The target is the anti-anti-sigma regulatory factor from Rhizorhapis.

Target sequence: MKTINLPDVIDRTVATGLALELSDALGGNDGLIINAAKVRQIGQCGLQLLVSAALTSVRREQSFAIAEPSDAFAGAVRIAGLQRHLSGHAVQAL

Starting nanobody, numbered sequentially along the chain: DVQLQESGGGSVQAGGSLTLSCTASGLTDNIYLMGWYRQAPGKERELIATIDDDGETIYKDSVQGRFIITRDNTGDNTKSTVTLQMNRLKPEDTAVYYCNTLDLSTLEATWGQGTRVTVSS

Predicted starting complex, target first:
């Protein structure tokens, strides 16, 4: 089980580094936990990468979960309409 | 399947220049991040430079201003070529350089075989 701790602001530059980190974590085949407790702001690029990770995890039959989502993270997911992708997996790691 | 062809390594004296090239084939309509990492003996692989489909670049601080990454998607959507121009080379730049592509929809990465760069003082 691998854990990635999201930083407080996830803009386009941070998202580029996140994409590489997500790819590395998924390559390990151990399941993935995204800790979103510190997130104050996340843009569409970051959200799309998390959806890509969730869908790839489903395709590989590996666990994927969002842990401790901050209010800001949960709000961004809701505004973008991505709850099906990012909320439906959030409880597997508990 | 994405396949990578790397070229351009070799030996130079400090202060010299080298150009690395990496051609990816088998690309889909997805968005890809491309770039180079390097690994010196006994050290972890480290990011050198990346470039996305929009031409946005990120550089490791120690190579900023000396290395220039460029990307050419001309003509064929299944191929893309990325070039790393390495100027004012230093002995600490000695490493094996790996080309990388990352499909941002699947998060699948493809790595090159590695290209040795040796900078002698």
């Amino acid at each position: 089980m691998k854990t990635i701790n999201l930083p407080d602001v996830i803009d386009r530059t941070v998202a580029t580094g996140l994409a590489l980190e997500l790819s590395d974590a998924l390559g390990g085949n151990d399941g993935l936990i995204i800790n979103a407790a510190k997130v104050r702001q996340i843009g569409q690029c970051g959200l799309q990468l998390l959806v890509s990770a969730a869908l790839t995890s489903v395709r590989r039959e590996q666990s994927f979960a969002i842990a401790e989502p901050s209010d800001a993270f949960a709000g961004a997911v809701r505004i973008a309409g991505l709850q099906r992708h990012l909320s439906g997996h959030a409880v597997q790691a508990l | 399947d994405v396949q990578l062809q790397e070229s351009g390594g070799g030996s130079v004296q400090a202060g010299g220049s080298l150009t690395l090239s990496c051609t990816a084939s088998g690309l889909t309509d997805n968005i890809y991040l491309m770039g180079w990492y390097r690994q010196a003996p006994g050290k972890e692989r480290e990011l050198i430079a990346t470039i996305d489909d929009d031409g946005e670049t990120i550089y490791k601080d120690s190579v900023q201003g000396r290395f220039i990454i460029t990307r050419d998607n001309t003509g064929d959507n299944t191929k893309s070529t990325v070039t790393l121009q390495m100027n004012r080379l230093k002995p600490e730049d000695t490493a094996v350089y790996y080309c990388n592509t990352l499909d941002l929809s699947t998060l699948e990465a493809t790595w090159g075989q590695g290209t040795r760069v040796t900078v002698s003082s």

All structures and binding effects described here are computed predictions rather than measurements.

The first mutant carries Leu102→Arg in the binder's CDR3, where leucine rests against the target's Ala19 and Leu20. Compared with the starting design, predicted binding is weaker. The arginine hydrogen-bonds to target Ser23 and forms a salt bridge with Asp24, but leaves Ala19. Binder Thr50 also replaces Tyr37 against target Leu20. The new polar bonds probably cannot repay the cost of putting a charge on a hydrophobic patch, and the starting sequence remains the working design.

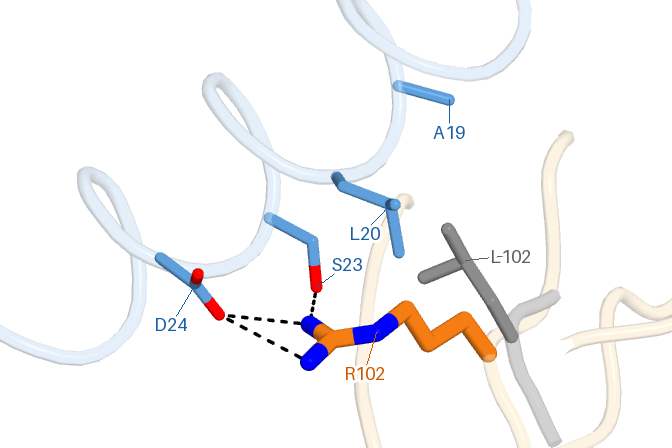
Leu102→Arg near target Ala19, Leu20, Ser23 and Asp24, with the old side chain gray, the new one orange and target residues blue. Here and below, any dashes link polar atoms that lie close in one sampled model; the description keeps to bonds found in a majority of the models.

Next come Thr28→Val in CDR1 and Asp52→Tyr in CDR2, at binder positions with no stable target contact. In the models, the pair appears to compromise binding severely. No reliable bound arrangement emerges, so contacts cannot explain the loss or assign it to either substitution. Both are discarded.

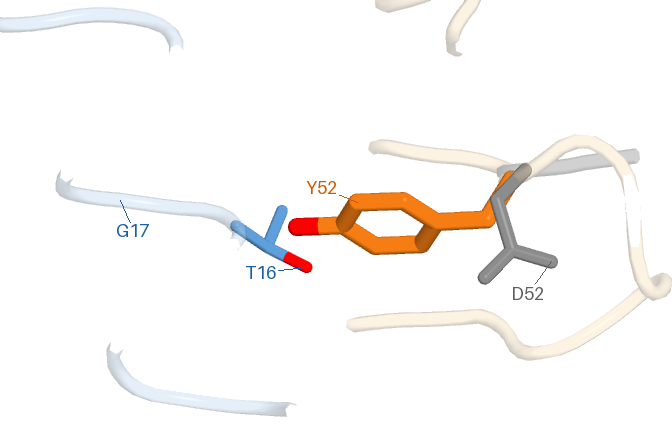
Asp52→Tyr, overlaid on the earlier design's pose, near target Thr16 and Gly17.

Leu107→Asn changes a CDR3 residue nestled among the target's Ala19, Leu22, Ser23, Leu26, Ser52 and Ala53, with a backbone hydrogen bond to Ser23. With this substitution, the binder is predicted to bind far less tightly. The complex can no longer be modelled with confidence. Asparagine is close to leucine in size, but its polar amide is probably a poor match for this largely nonpolar pocket. Leucine stays.

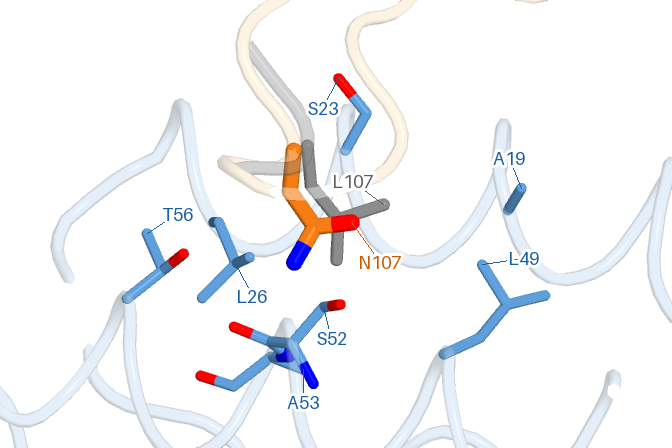
Leu107→Asn, overlaid on the earlier design's pose, among target Ala19, Ser23, Leu26, Leu49, Ser52, Ala53 and Thr56.

In CDR1, Leu33→Asp replaces a side chain that only grazes target Thr16. The computed verdict for binding is essentially no change. Aspartate makes no lasting contact, and there was apparently little to lose. The working design keeps leucine.

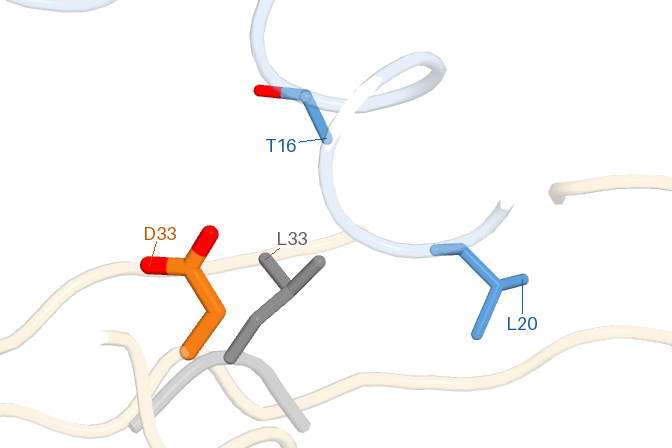
Leu33→Asp beside target Thr16 and Leu20.

Leu104→Tyr and Ser105→Ala alter neighboring CDR3 residues whose backbones both hydrogen-bond to target Ser52. Modelling suggests that the binder gains affinity. Both bonds survive, and the tyrosine now lies against target Ala19 and Leu49, although binder Tyr37 loses touch with target Leu20. Covering nonpolar surface with a broad ring is a plausible benefit, but this mutant cannot separate the two substitutions. Both enter the working design.

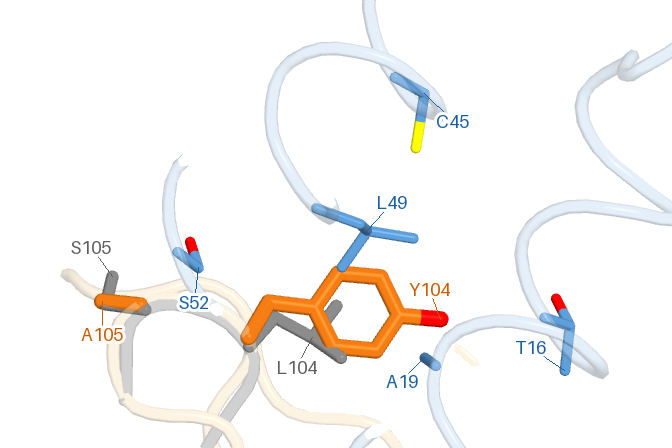
Leu104→Tyr and Ser105→Ala with target Thr16, Ala19, Cys45, Leu49 and Ser52.

Glu108→Asp shortens a CDR3 side chain that forms salt bridges with the target's Arg59 and Arg60. Against the working design, predicted binding is about equivalent. Aspartate keeps both bridges, and binder Asp52 picks up one with target Arg12. Arginines are long and flexible, which may let them accommodate either acid. Glu108 is retained.

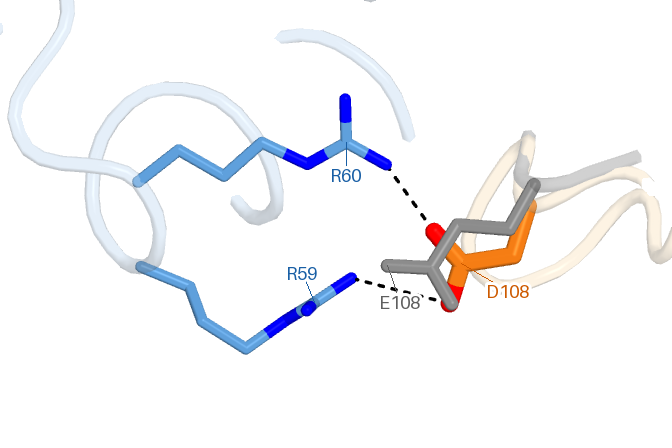
Glu108→Asp facing target Arg59 and Arg60.

Tyr104→Phe removes the hydroxyl from the binder ring that lies on target Ala19 and Leu49. Computationally, this appears to compromise binding. Phenylalanine touches the same residues and keeps the backbone bond to target Ser52, so the contacts do not explain the difference. Tyrosine stays.

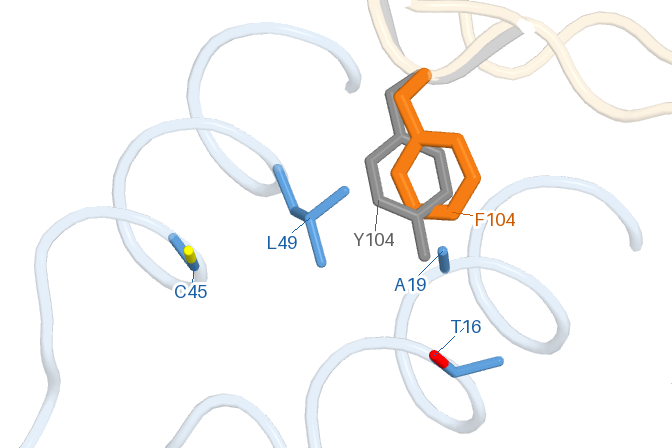
Tyr104→Phe near target Thr16, Ala19, Cys45 and Leu49.

Asp54→Glu lengthens a CDR2 residue that forms a salt bridge with target Arg12. With it, the modelled binder appears to hold the target more tightly. Glutamate keeps the bridge and also packs against the arginine, while binder Asp52 gains its own bridge to Arg12. The extra methylene probably provides the reach to combine charge pairing with close packing. Glu54 joins the working design.

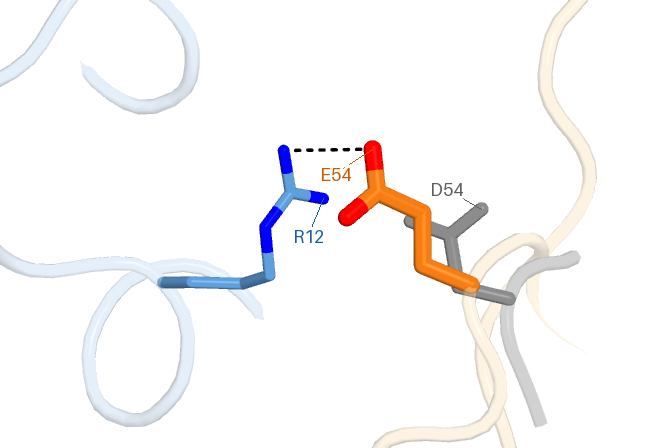
Asp54→Glu beside target Arg12.

Tyr104→Gly strips away the binder side chain covering target Ala19 and Leu49. The predicted verdict is severe impairment. No dependable pose is found. Glycine could in principle still make the backbone bond to target Ser52, so the likely causes are lost packing and a more flexible loop. The substitution is rejected.

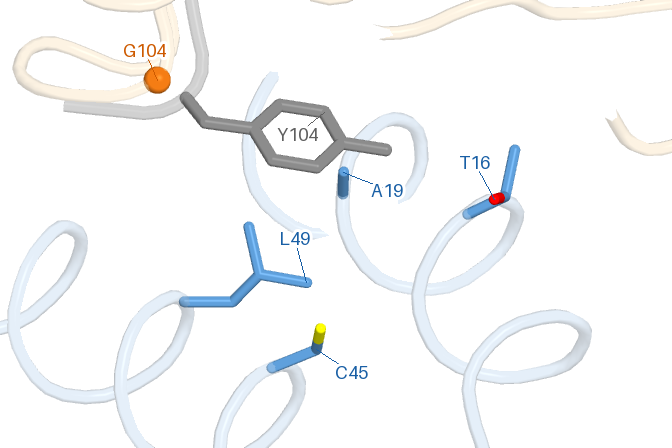
Tyr104→Gly with target Thr16, Ala19, Cys45 and Leu49.

Tyr104→Leu puts the original residue back at the same site, this time alongside binder Ala105 and Glu54. Modelling suggests a large loss of affinity. Leucine only brushes target Ala19, Leu49 and Ser52, so hydrophobicity alone seems insufficient without the ring's reach and flat shape. This supports a real contribution from tyrosine to the earlier double substitution, and the working design keeps it.

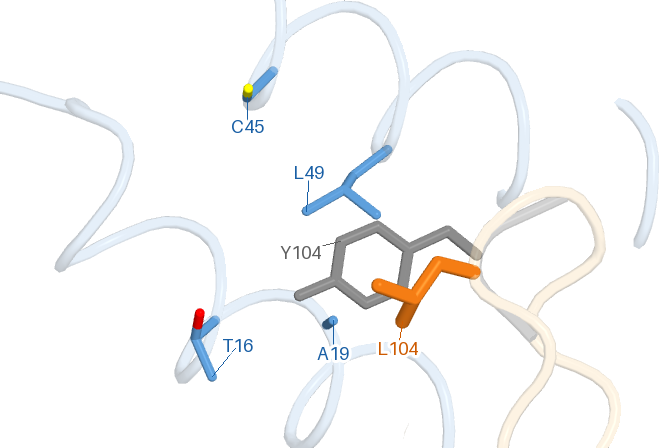
Tyr104→Leu against target Thr16, Ala19, Cys45 and Leu49.

Ala109→Lys places a long, positively charged side chain at a CDR3 position with no persistent target contact. Relative to the working design, predicted binding is stronger. The lysine forms a salt bridge with target Asp24. Arg102 reached that same acid, but Lys109 does so without sacrificing a hydrophobic contact, which probably explains their different outcomes. Lys109 is carried forward.

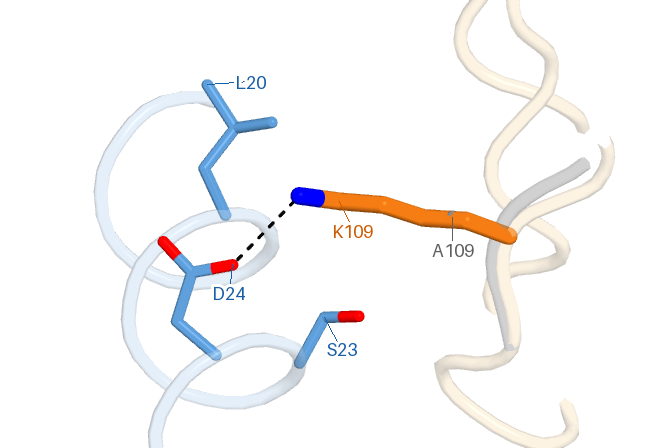
Ala109→Lys near target Leu20, Ser23 and Asp24.

Leu102→Ala trims a binder residue that now packs against target Ala19, Leu20 and Ser23. In the calculations, this appears to damage binding badly. The mutant has no convincing bound pose. Taken with the arginine result, this suggests that the position needs both bulk and nonpolar character. Leu102 remains.

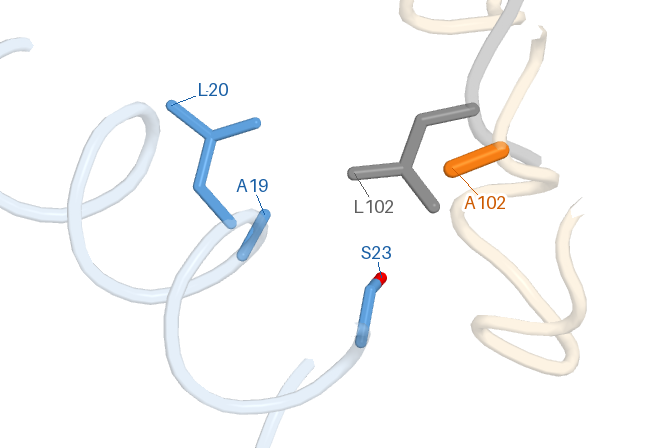
Leu102→Ala beside target Ala19, Leu20 and Ser23.

Ile58→Leu moves the branch point of a CDR2 side chain resting on target Thr16. The binder is expected to bind about as tightly as before. Leucine makes only glancing contact with the threonine, suggesting that snug packing here contributes little. The working design retains isoleucine.

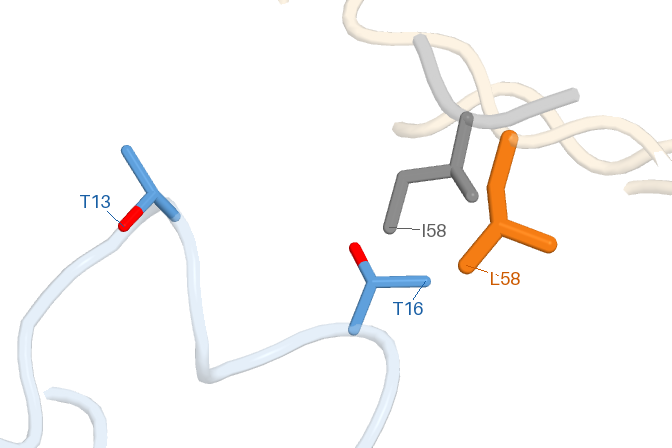
Ile58→Leu near target Thr13 and Thr16.

The next mutant combines Leu33→Thr and Ala105→Arg. Binder Leu33 by now packs against target Thr16 and Leu20, while Ala105 bonds through its backbone to target Ser52. The computed verdict is a large impairment. Thr33 merely skims target Thr16, and Arg105 keeps the backbone bond without adding a contact. Binder Asp52 and Tyr104 gain hydrogen bonds to target Thr16. Lost packing or a poorly accommodated arginine could be responsible, though aspartate was tolerated at position 33 when that site made less contact. Neither substitution is kept.

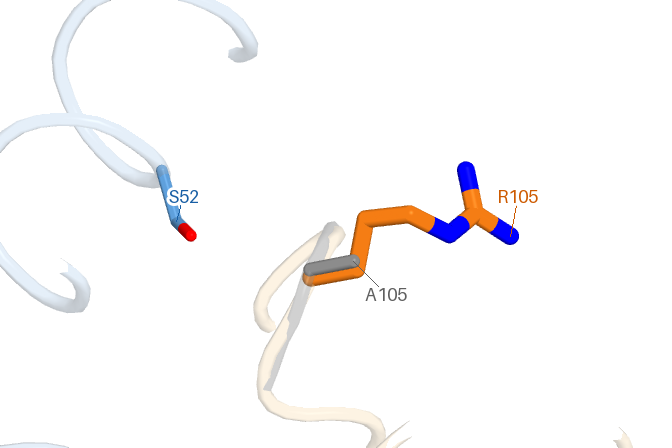
Ala105→Arg beside target Ser52.

Asp52→Ala removes one of the CDR2 acids paired with target Arg12. Modelling suggests that the binder roughly retains its affinity. Alanine only grazes target Thr16, and binder Asp53 also loses its bridge to Arg12. With Glu54 still present, these additional charge pairs seem dispensable. The working design is unchanged.

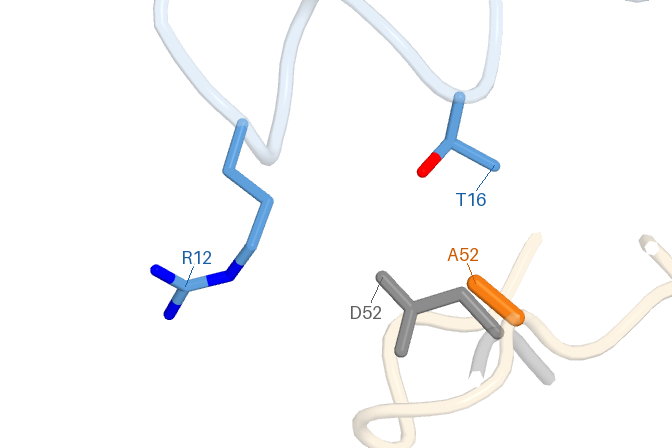
Asp52→Ala with target Arg12 and Thr16.

Thr50→Asn and Tyr104→Asn are introduced together. Thr50, in CDR2, lightly touches target Thr16 and Leu20, while binder Tyr104 now covers target Ala19, Cys45 and Leu49. Compared with the working design, predicted binding is far weaker. Asn50 packs on target Leu20. Asn104 keeps Leu49 and the backbone bond to Ser52 but gives up Ala19 and Cys45, and binder Leu102 loses target Ser23. Losing the ring would fit the other results at position 104, although the effect of Asn50 is not isolated. Both are dropped.

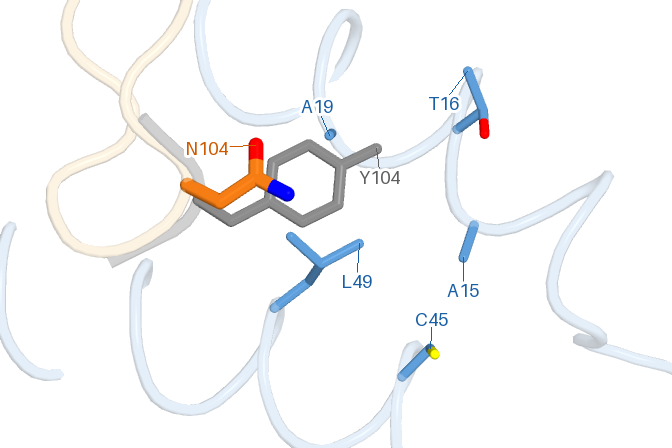
Tyr104→Asn among target Ala15, Thr16, Ala19, Cys45 and Leu49.

Thr28→Ile and Ala105→Asp pair a CDR1 position that has no regular target contact with a CDR3 residue whose backbone bonds to target Ser52. In the models, the combination appears to compromise binding. Ile28 stays clear of the target, and Asp105 loses the bond, only brushing target Ser52 and Thr56. Binder Tyr32 moves onto target Ala19 and Leu49, while Leu102 loses Ala19 and Leu20, and Tyr104 loses Ala19. This suggests that CDR3 has shifted, although neither substitution can be blamed alone. Neither is adopted.

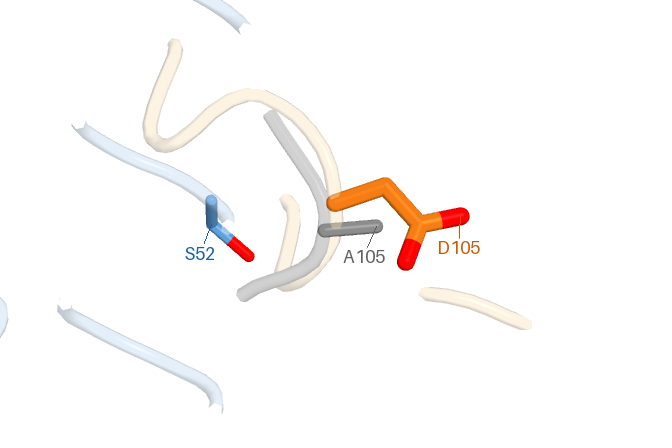
Ala105→Asp next to target Ser52.

The best design overall carries Asp54→Glu, Leu104→Tyr, Ser105→Ala and Ala109→Lys. Its interface is modelled with confidence, and it is predicted to bind far better than the starting nanobody.

Final sequence: DVQLQESGGGSVQAGGSLTLSCTASGLTDNIYLMGWYRQAPGKERELIATIDDEGETIYKDSVQGRFIITRDNTGDNTKSTVTLQMNRLKPEDTAVYYCNTLDYATLEKTWGQGTRVTVSS

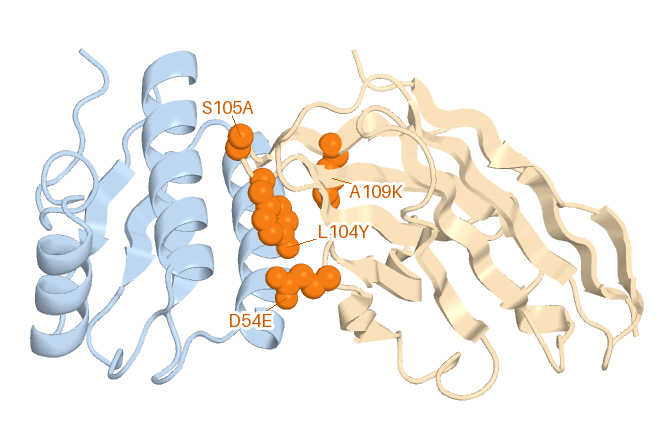
The whole final complex, with the target pale blue, the binder pale orange and side chains that differ from the start as orange spheres.

For this target, the predictions favor a CDR3 that lays substantial hydrophobic side chains across the helices. Binder Leu107 fills the pocket around target Leu22, Leu26 and Ala53, and Leu102 covers Ala19 and Leu20. Position 104 prefers tyrosine, over target Ala19, Cys45 and Leu49, even to phenylalanine. Backbone hydrogen bonds from binder residues 104 to 107 hold this stretch against target Ser52, Thr56 and Ser23.

Around that core, the models favor complementary charges with enough reach: binder Glu54 for target Arg12 and binder Lys109 for target Asp24. Either acid at binder position 108 serves for target Arg60, while Ala52 and Leu58 in the binder are tolerated without benefit. The predictions argue against shrinking the side chains at 102 or 104 and against replacing Leu102 or Leu107 with polar residues, even to gain a salt bridge. A charge at 105 also merits caution, although that evidence comes only from double mutants.